# Mutating an antibody Fv against a DUF4242 domain-containing protein

Target sequence: MPHVLAKLKNVPLETIKAILEKDKAFHASQGMYLEYLWQNADDENEVQFLFKIDNLDKTKALIHKLHTDALVQDLNANLPEMTYLK

Starting Fv, heavy and light variable domains: VH: EVQLVESGGGLVKPGGSLKLSCAASGFTLRSFWNSWVRQSPEKRLEWVAEVLPDRDYKYYPDTLTGRFTISRDNAKNTLYLEMTSLRSEDTAMYYCASRSPGVDYWGQGTLVTVSA VL: DIVMTQSPSSLAVSVGEKVTMSCRSSQSLYNVFSLINSLAWFQQKPGQSPKMLIYWGSNRASGVPDRFTGSGSGTDFTLTISSVQAEDLAVYYCKQNLASYTFGGGTKLEIK

A model of the two together, with the target as the first chain:
């Protein structure tokens, strides 16, 4: 069962929680289903969140497209570090 | 000095195939986000394919997957769009476009007409 | 698919007037993987290819005059031209970059 773990720094937990709740339908349409959201116990401005995913290659392609689109416009964009698990 | 020049458009019967080319000069395609965008006779814009600069990742809308293939020949500095199983609704002006930080280059387009 | 709805479909104004046009998406374009609004505005002058004006909802692309302003977030976005010039005669399109890129139907701007 493939999964993807996102680690995002310099963000408040409540902001990310609100976005993840709002985007639930979009993520589902892309075959992504949020399972856990954590705050780093040693850094309150780091969050990690885990998605169960239907298709590893499709999710890699989507995330890569979103990240490079942001970086094309701003090399300093604050993007989550992604870890793909299978 | 910077140019994107599309070619290979024309009249094709339904079910046919066509390969479009986009020759780039004044910059190197490999370093850019490269795409094809089409515009129907009704002026509707539709993205049809994209290839990214750093991993050769390719993206297509679900409705076109399996029929259209984007590719890039870095030695020739040329972007391609191979289209198969063409339908009348594929009739459009096809543009190639290239993006990088601070850059938005477009070609002039090449016309594809699909009719019996 | 994310549906992009633009209004009005067309309008005509005199040089120097202020113009606003809207773009609404069927879902929020703010995304957790880039923390930006995945919305761009394009200008297409007669006989020309499209040209990017605005990215991420409000950032002007290089070389775009500052009379062009993008605003809004989430589902509702606006393009404003503060003082229209003759060369602004074009069709303006919004485009979402969140998933399977889609364009709005365009707003045609005519100059009286």
């Amino acid at each position: 069962m493939p999964h993807v773990l996102a680690k995002l720094k310099n963000v408040p937990l409540e902001t990310i929680k609100a976005i993840l709740e709002k985007d639930k339908a979009f993520h589902a349409s892309q075959g992504m289903y949020l399972e856990y959201l954590w705050q780093n116990a040693d850094d309150e401005n780091e969050v990690q969140f885990l998605f169960k995913i239907d298709n590893l290659d499709k999710t890699k392609a989507l995330i890569h497209k979103l990240h490079t689109d942001a970086l094309v416009q701003d090399l300093n964009a604050n993007l989550p570090e992604m870890t793909y698990l299978k | 000095e910077v140019q994107l020049v599309e070619s290979g458009g024309g009249l094709v019967k339904p079910g046919g195939s066509l390969k479009l080319s986009c020759a780039a000069s004044g910059f190197t395609l490999r370093s850019f986000w490269n795409s094809w965008v089409r515009q129907s006779p009704e002026k509707r814009l539709e993205w049809v394919a994209e290839v990214l600069p750093d991993r050769d990742y390719k993206y297509y809308p679900d409705t076109l997957t399996g029929r259209f293939t984007i590719s890039r020949d870095n030695a020739k500095n040329t972007l391609y769009l191979e289209m198969t199983s063409l339908r009348s609704e594929d009739t459009a002006m096809y543009y190639c476009a290239s993006r990088s930080p601070g850059v938005d280059y477009w070609g002039q387009g090449t016309l594809v007409t699909v009719s019996a | 698919d994310i549906v992009m709805t633009q209004s009005p479909s067309s309008l005509a104004v005199s040089v120097g007037e202020k113009v606003t046009m809207s773009c609404r998406s069927s879902q929020s374009l703010y995304n957790v993987f880039s923390l930006i609004n995945s919305l761009a505005w394009f200008q297409q002058k007669p006989g020309q290819s499209p040209k990017m004006l605005i990215y991420w909802g409000s950032n002007r692309a290089s070389g775009v005059p500052d009379r062009f302003t993008g605003s809004g977030s989430g589902t509702d976005f606006t393009l404003t031209i503060s003082s229209v010039q003759a060369e602004d005669l074009a069709v303006y399109y919004c485009k979402q970059n969140l998933a399977s890129y889609t364009f709005g139907g365009g707003t045609k701007l005519e100059i009286k």

The target was a DUF4242 domain-containing protein, possibly just one domain of it. The heavy chain sat along the target helix running from Ala61 to Gln73. Light CDR-L1 reached into a largely hydrophobic groove between that helix, another helix carrying Ile19 and Phe26, and strands carrying Leu8, Phe49 and Phe51.

Every structure here was predicted, and the binding outcomes were computed from those interfaces, with nothing measured. Residues are numbered sequentially along each chain. Each design was built on and compared with the current lead, initially the starting Fv.

## Heavy R55H and light Y30K

With heavy R55H and light Y30K, the Fv was expected to be a weaker binder. Heavy Arg55 had rested against target His64, which histidine only grazed. Light Tyr30 had covered target Ile19, whereas lysine merely brushed Asp23. New contacts formed around CDR-L1, but heavy Arg99 lost its salt bridge to target Asp69. Either loss of packing may have mattered, and neither mutation was kept.

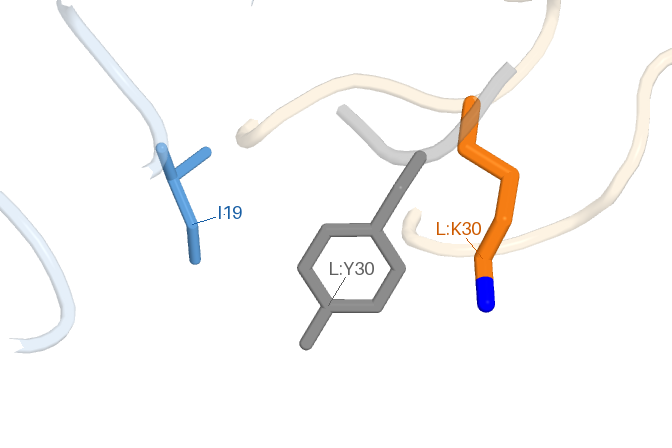
Light Y30K beside target Ile19, with the old side chain in gray, the new one in orange and target residues in blue. These views use one predicted model apiece and draw its polar contacts as dashes; only those that persist from model to model count as bonds in the text.

## Light V32I

Light V32I was also expected to give a weaker binder. Valine had nestled among target Ile16, Leu20 and Phe49. Isoleucine met Leu8 and Ile19 instead, the pose shifted, and heavy Tyr59 lost its hydrogen bond to the backbone of target Ala61. The pocket probably had little room for an extra carbon, so valine stayed.

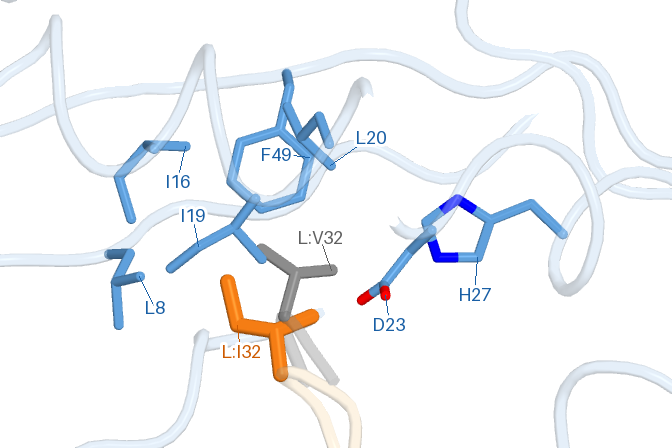
Light V32I among target Leu8, Ile16, Ile19, Leu20, Asp23, His27 and Phe49.

## Light F33L/W56L

Light F33L/W56L was expected to bind about as well as the current lead. Leu33 retained target Met32, Ile63 and Leu66 and the backbone hydrogen bond to His67, but lost phenylalanine's reach to Phe51 and Met82. Leu56 kept target Gln73 while giving up Ala70 and Asp74. A new hydrogen bond from light Asn31 to target Asp23 may have helped offset the smaller side chains. The pair was not adopted.

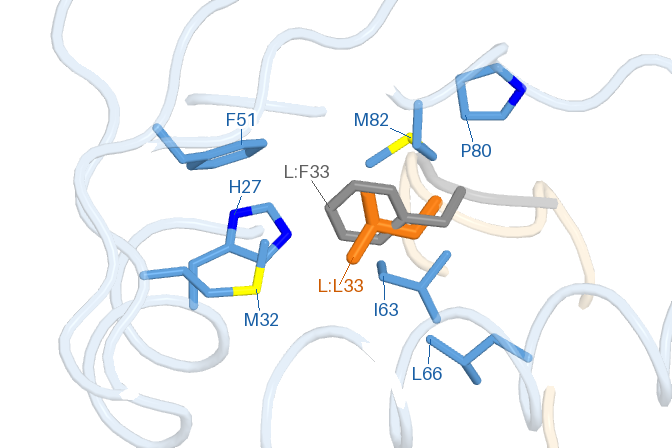
Light F33L with target His27, Met32, Phe51, Ile63, Leu66, Pro80 and Met82.

## Heavy Y57I and light N97S

Combining heavy Y57I with light N97S left predicted binding essentially unchanged. Isoleucine made only glancing contact with target His64, where tyrosine had packed, and serine lacked the backbone hydrogen bond that light Asn97 had made with target Lys65. Light Leu35 picked up target Asn78. Neither original contact looked essential, but the current lead stood.

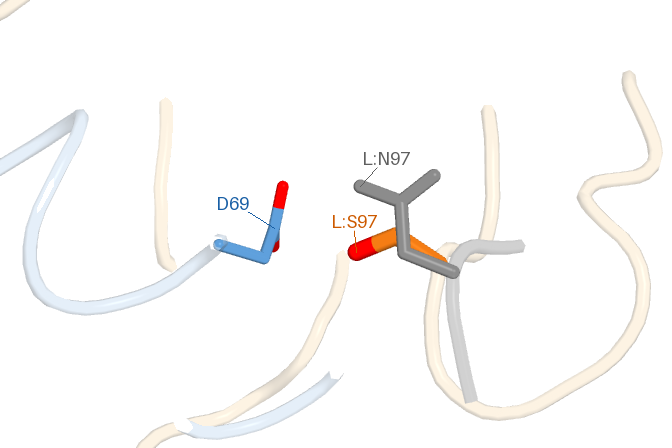
Light N97S near target Asp69.

## Heavy P101V and light L98M

A weaker binder was expected from heavy P101V with light L98M. Valine sat on target Val72 as proline had, and methionine kept leucine's contact with target Phe26 while adding a backbone hydrogen bond to Lys65. Those local contacts did not explain the result. The cost may have arisen elsewhere, since light Leu35, Tyr55 and Trp56 lost target Leu8, Gln73 and Asp74, respectively. Both mutations were dropped.

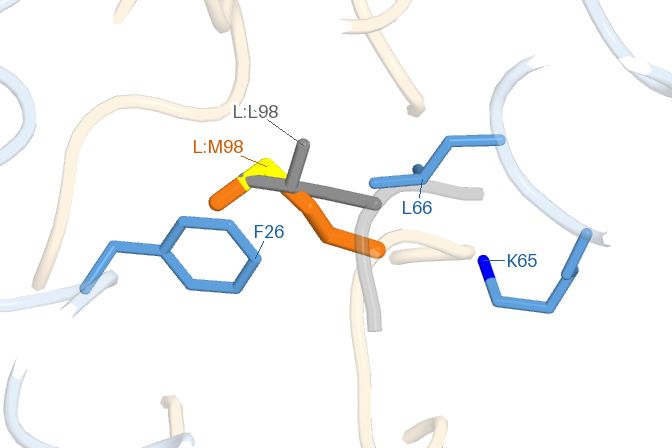
Light L98M with target Phe26, Lys65 and Leu66.

## Light S34T

The light S34T design was expected to be a stronger binder. Serine had only skimmed target Leu66, Ala70, Asn78 and Leu79, while threonine settled against Leu66, Ala70 and Leu79. Threonine keeps the hydroxyl and adds a methyl group, which plausibly filled a small gap beside these nonpolar side chains. This became the current lead.

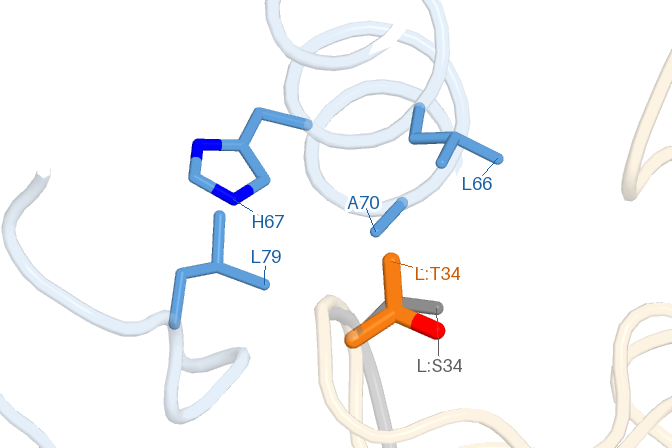
Light S34T with target Leu66, His67, Ala70 and Leu79.

## Light F33Y

Light F33Y was expected to make a much weaker binder. In the current lead, phenylalanine lay among target His27, Met32, Phe51, Ile63, Leu66 and Met82. Tyrosine hydrogen-bonded to His27 and touched Phe26, but of the deeper hydrophobic partners it kept only Leu66. The backbone bond to His67 vanished, the pose moved, and the heavy Arg99 salt bridge broke.

Since leucine had been tolerated here in a double mutant, the likely problem was fitting a hydroxyl into a greasy pocket. Phenylalanine was retained.

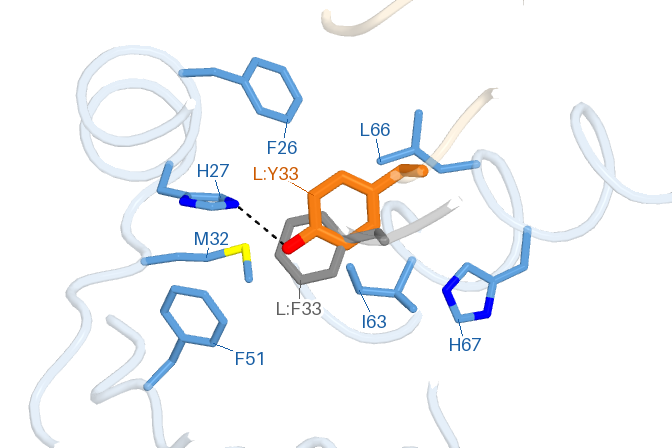
Light F33Y with target Phe26, His27, Met32, Phe51, Ile63, Leu66 and His67.

## Heavy E50N

Heavy E50N yielded what was expected to be a weaker binder. Glutamate had been just within reach of target Lys65, and asparagine made no consistent target contact. Even without a salt bridge, the negative charge may have complemented that lysine. Light Thr34 also lost target Ala70, and the mutation was discarded.

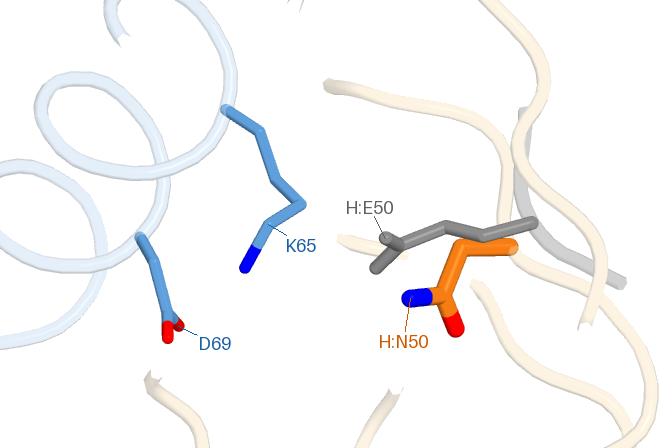
Heavy E50N near target Lys65 and Asp69.

## Heavy R99Y

With heavy R99Y, the expectation was again a weaker binder. Arginine had formed a salt bridge with target Asp69, whereas the neutral tyrosine only brushed Asp69 and Lys65. Heavy Trp33 also lost target Val72, and heavy Tyr59 lost Ala61. The charge pair probably helped hold the heavy chain against this helix, so arginine remained.

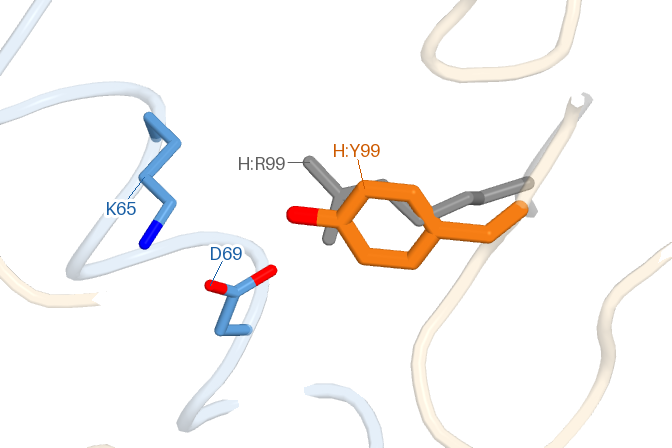
Heavy R99Y near target Lys65 and Asp69, with the old binder laid onto the new pose.

## Light Y101N

Light Y101N was expected to be neither a stronger nor a weaker binder. Tyrosine had leaned on target Lys65, which the shorter asparagine hardly reached. Neighbors appeared to compensate: heavy Glu50 formed a salt bridge with Lys65, heavy Trp33 packed against it, and light Asn97 hydrogen-bonded to target Asp69. The current lead was unchanged.

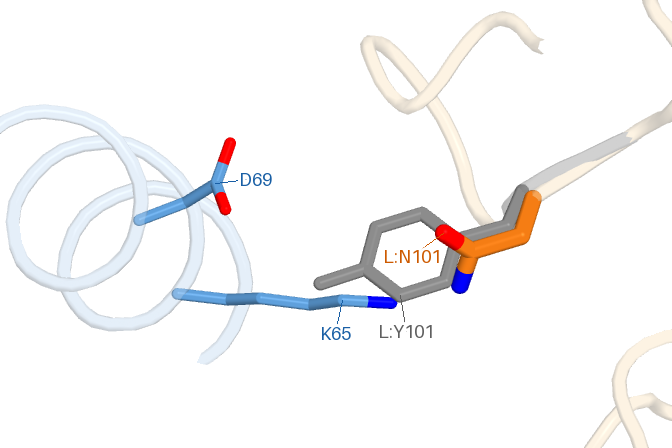
Light Y101N near target Lys65 and Asp69.

## Heavy W33L/P101R

Heavy W33L/P101R was expected to produce a stronger binder. Tryptophan had covered target Thr68 and Val72. Leucine lay against Asp69 and Val72, and heavy Pro53 gained contact with Thr68. At heavy position 101, proline's packing on target Val72 gave way to a backbone-to-backbone hydrogen bond with that residue, and the arginine reached target Leu75.

Replacing proline frees a backbone NH and loosens the loop, which may have allowed that bond. However, the earlier design containing valine here had no such bond, and neither new mutation was tested alone. The pair went forward together in the current lead.

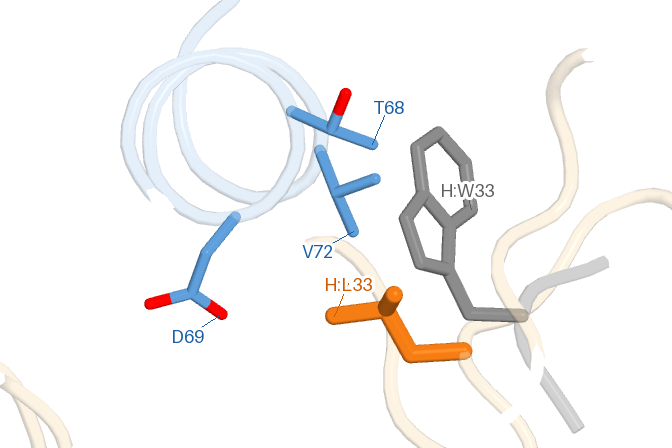
Heavy W33L with target Thr68, Asp69 and Val72.

## Light V32L/T34F

Light V32L/T34F was expected to be a far weaker binder. Val32 had fitted against target Ile16, Leu20 and Phe49, and Thr34 against Leu66 and Leu79. The mutant could not be placed reliably on the target, so its contacts were unknown. Enlarging both residues may have overfilled the groove, consistent with V32I, though the blame could not be divided. Neither was kept.

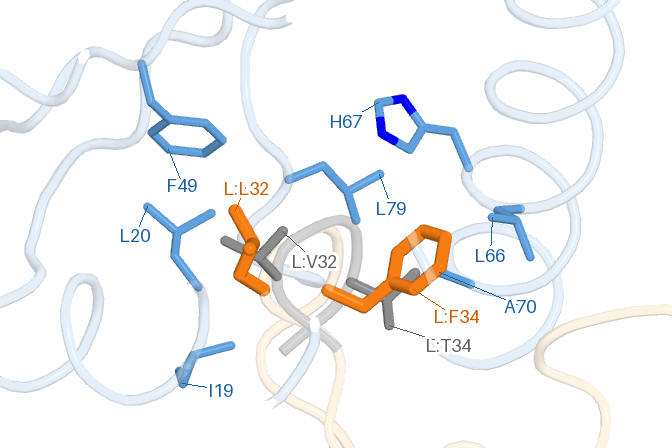
Light V32L/T34F with target Ile19, Leu20, Phe49, Leu66, His67, Ala70 and Leu79.

## Heavy G102I

For heavy G102I, a weaker binder was expected. Glycine and isoleucine both made only marginal contact with target Gln73, so the contacts offered no explanation. A bulky hydrophobic side chain may have been awkward in this part of CDR-H3. Glycine stayed.

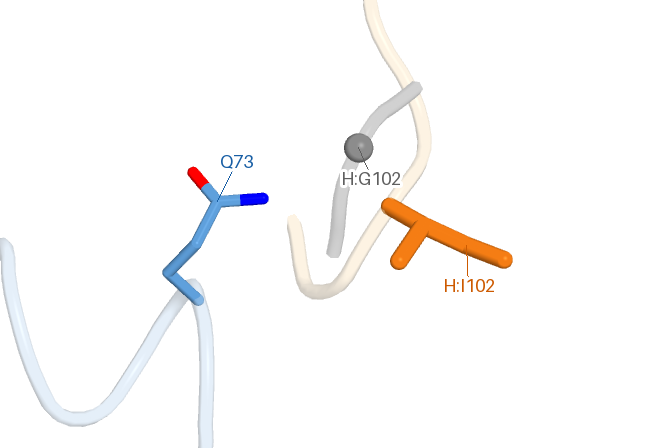
Heavy G102I near target Gln73.

## Light A99L

Light A99L was expected to give a stronger binder. In the current lead, alanine scarcely reached target Phe26. Leucine packed against that ring and extended to Gln30, while heavy Pro53 gained target Val72. The longer nonpolar side chain probably covered aromatic surface that alanine had left exposed. This design became the current lead.

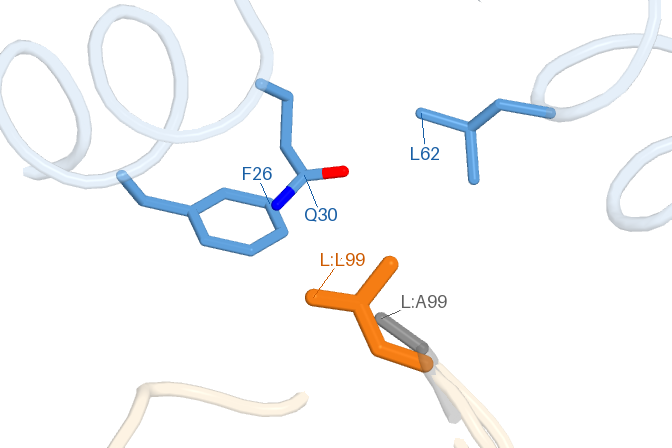
Light A99L with target Phe26, Gln30 and Leu62.

## Heavy L52E

Heavy L52E was expected to be a comparable binder. Glutamate preserved leucine's packing on target Thr68 and added a hydrogen bond to His64. Meanwhile, heavy Pro53 lost Thr68, heavy Tyr59 lost its bond to Ala61, and light Tyr101 lost Lys65. The gains and losses seemed to cancel, and leucine was kept.

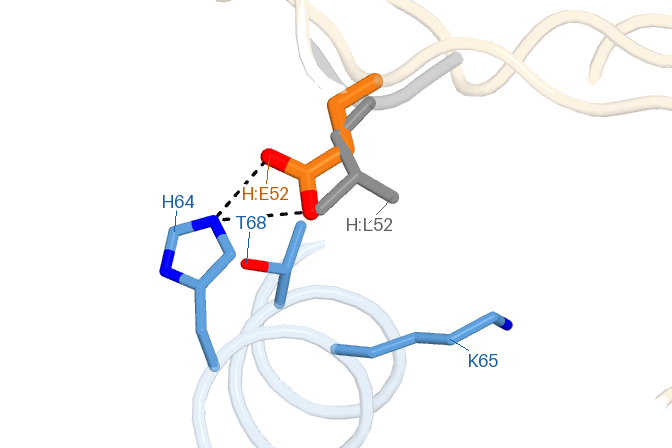
Heavy L52E with target His64, Lys65 and Thr68.

## Heavy G102T

Predicted binding held about level with heavy G102T. Like glycine, threonine only grazed target Gln73. Heavy Arg99 and Arg101 gained hydrogen bonds to Gln73, while heavy Ser100 lost its bond to the backbone of target Val72. Glycine was therefore not indispensable, and threonine's smaller size or polarity may have suited the loop better than isoleucine. It was not carried forward.

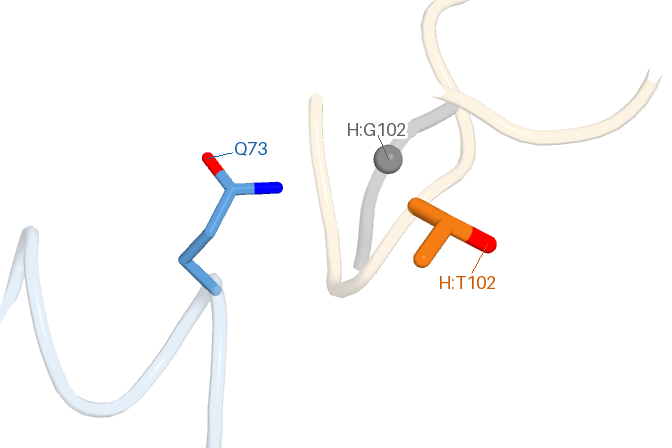
Heavy G102T near target Gln73.

## Light Y101Q

Light Y101Q was expected to bind much like the current lead. Glutamine gave up tyrosine's packing on target Lys65 and found no lasting partner, but light Asn97 formed hydrogen bonds to target Lys65 and Asp69. As with Y101N, nearby polar groups apparently made up the difference. The current lead was retained.

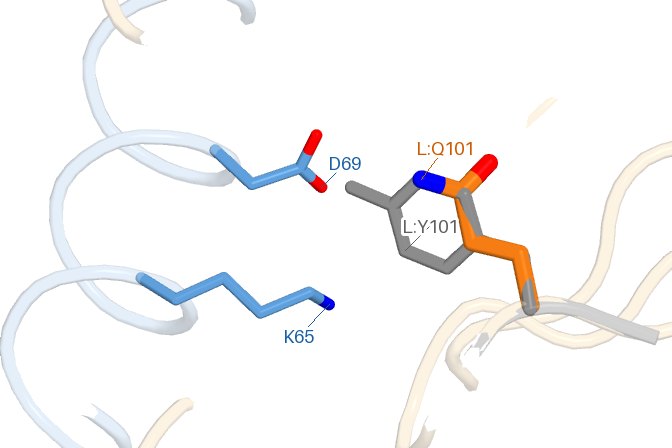
Light Y101Q near target Lys65 and Asp69.

## What the predictions favor for this target

The best design overall carried heavy W33L/P101R and light S34T/A99L. It was expected to be a far stronger binder than the starting Fv, and its interface was predicted with confidence.

Final sequence: VH: EVQLVESGGGLVKPGGSLKLSCAASGFTLRSFLNSWVRQSPEKRLEWVAEVLPDRDYKYYPDTLTGRFTISRDNAKNTLYLEMTSLRSEDTAMYYCASRSRGVDYWGQGTLVTVSA VL: DIVMTQSPSSLAVSVGEKVTMSCRSSQSLYNVFTLINSLAWFQQKPGQSPKMLIYWGSNRASGVPDRFTGSGSGTDFTLTISSVQAEDLAVYYCKQNLLSYTFGGGTKLEIK

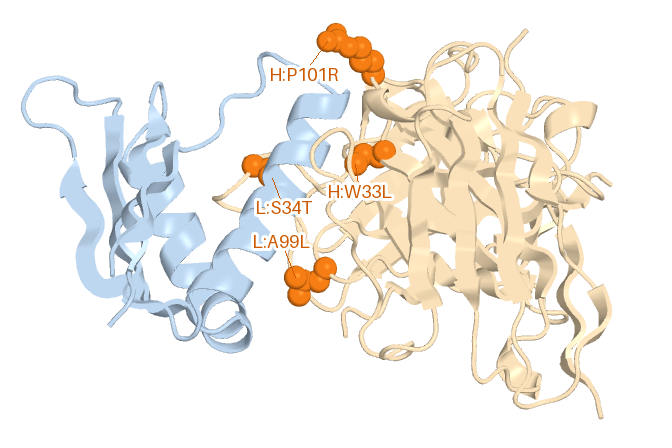
The whole final complex, with the target in pale blue, the binder in pale orange and side chains that differ from the start as orange spheres.

The predictions favored a closely sized, mostly hydrophobic CDR-L1 in the target's groove. That meant valine at light 32 against Ile16, Leu20 and Phe49, a nonpolar residue such as phenylalanine at light 33 in the Met32, Ile63 and Leu66 pocket, and threonine at light 34 against Leu66 and Leu79. Beside the groove, leucine at light 99 suited target Phe26.

Along the target's Ala61 to Gln73 helix, they favored complementary charges, with heavy Arg99 paired to Asp69 and heavy Glu50 near Lys65. Heavy Leu33 and Arg101, as a pair, suited the stretch from target Asp69 to Leu75. Light 101 and heavy 52 tolerated polar replacements without a predicted gain.

The changes to avoid were extra bulk at light 32, alone or with a large ring at light 34, a hydroxyl on the ring at light 33, loss of the charge at heavy 50 or 99, and isoleucine at heavy 102.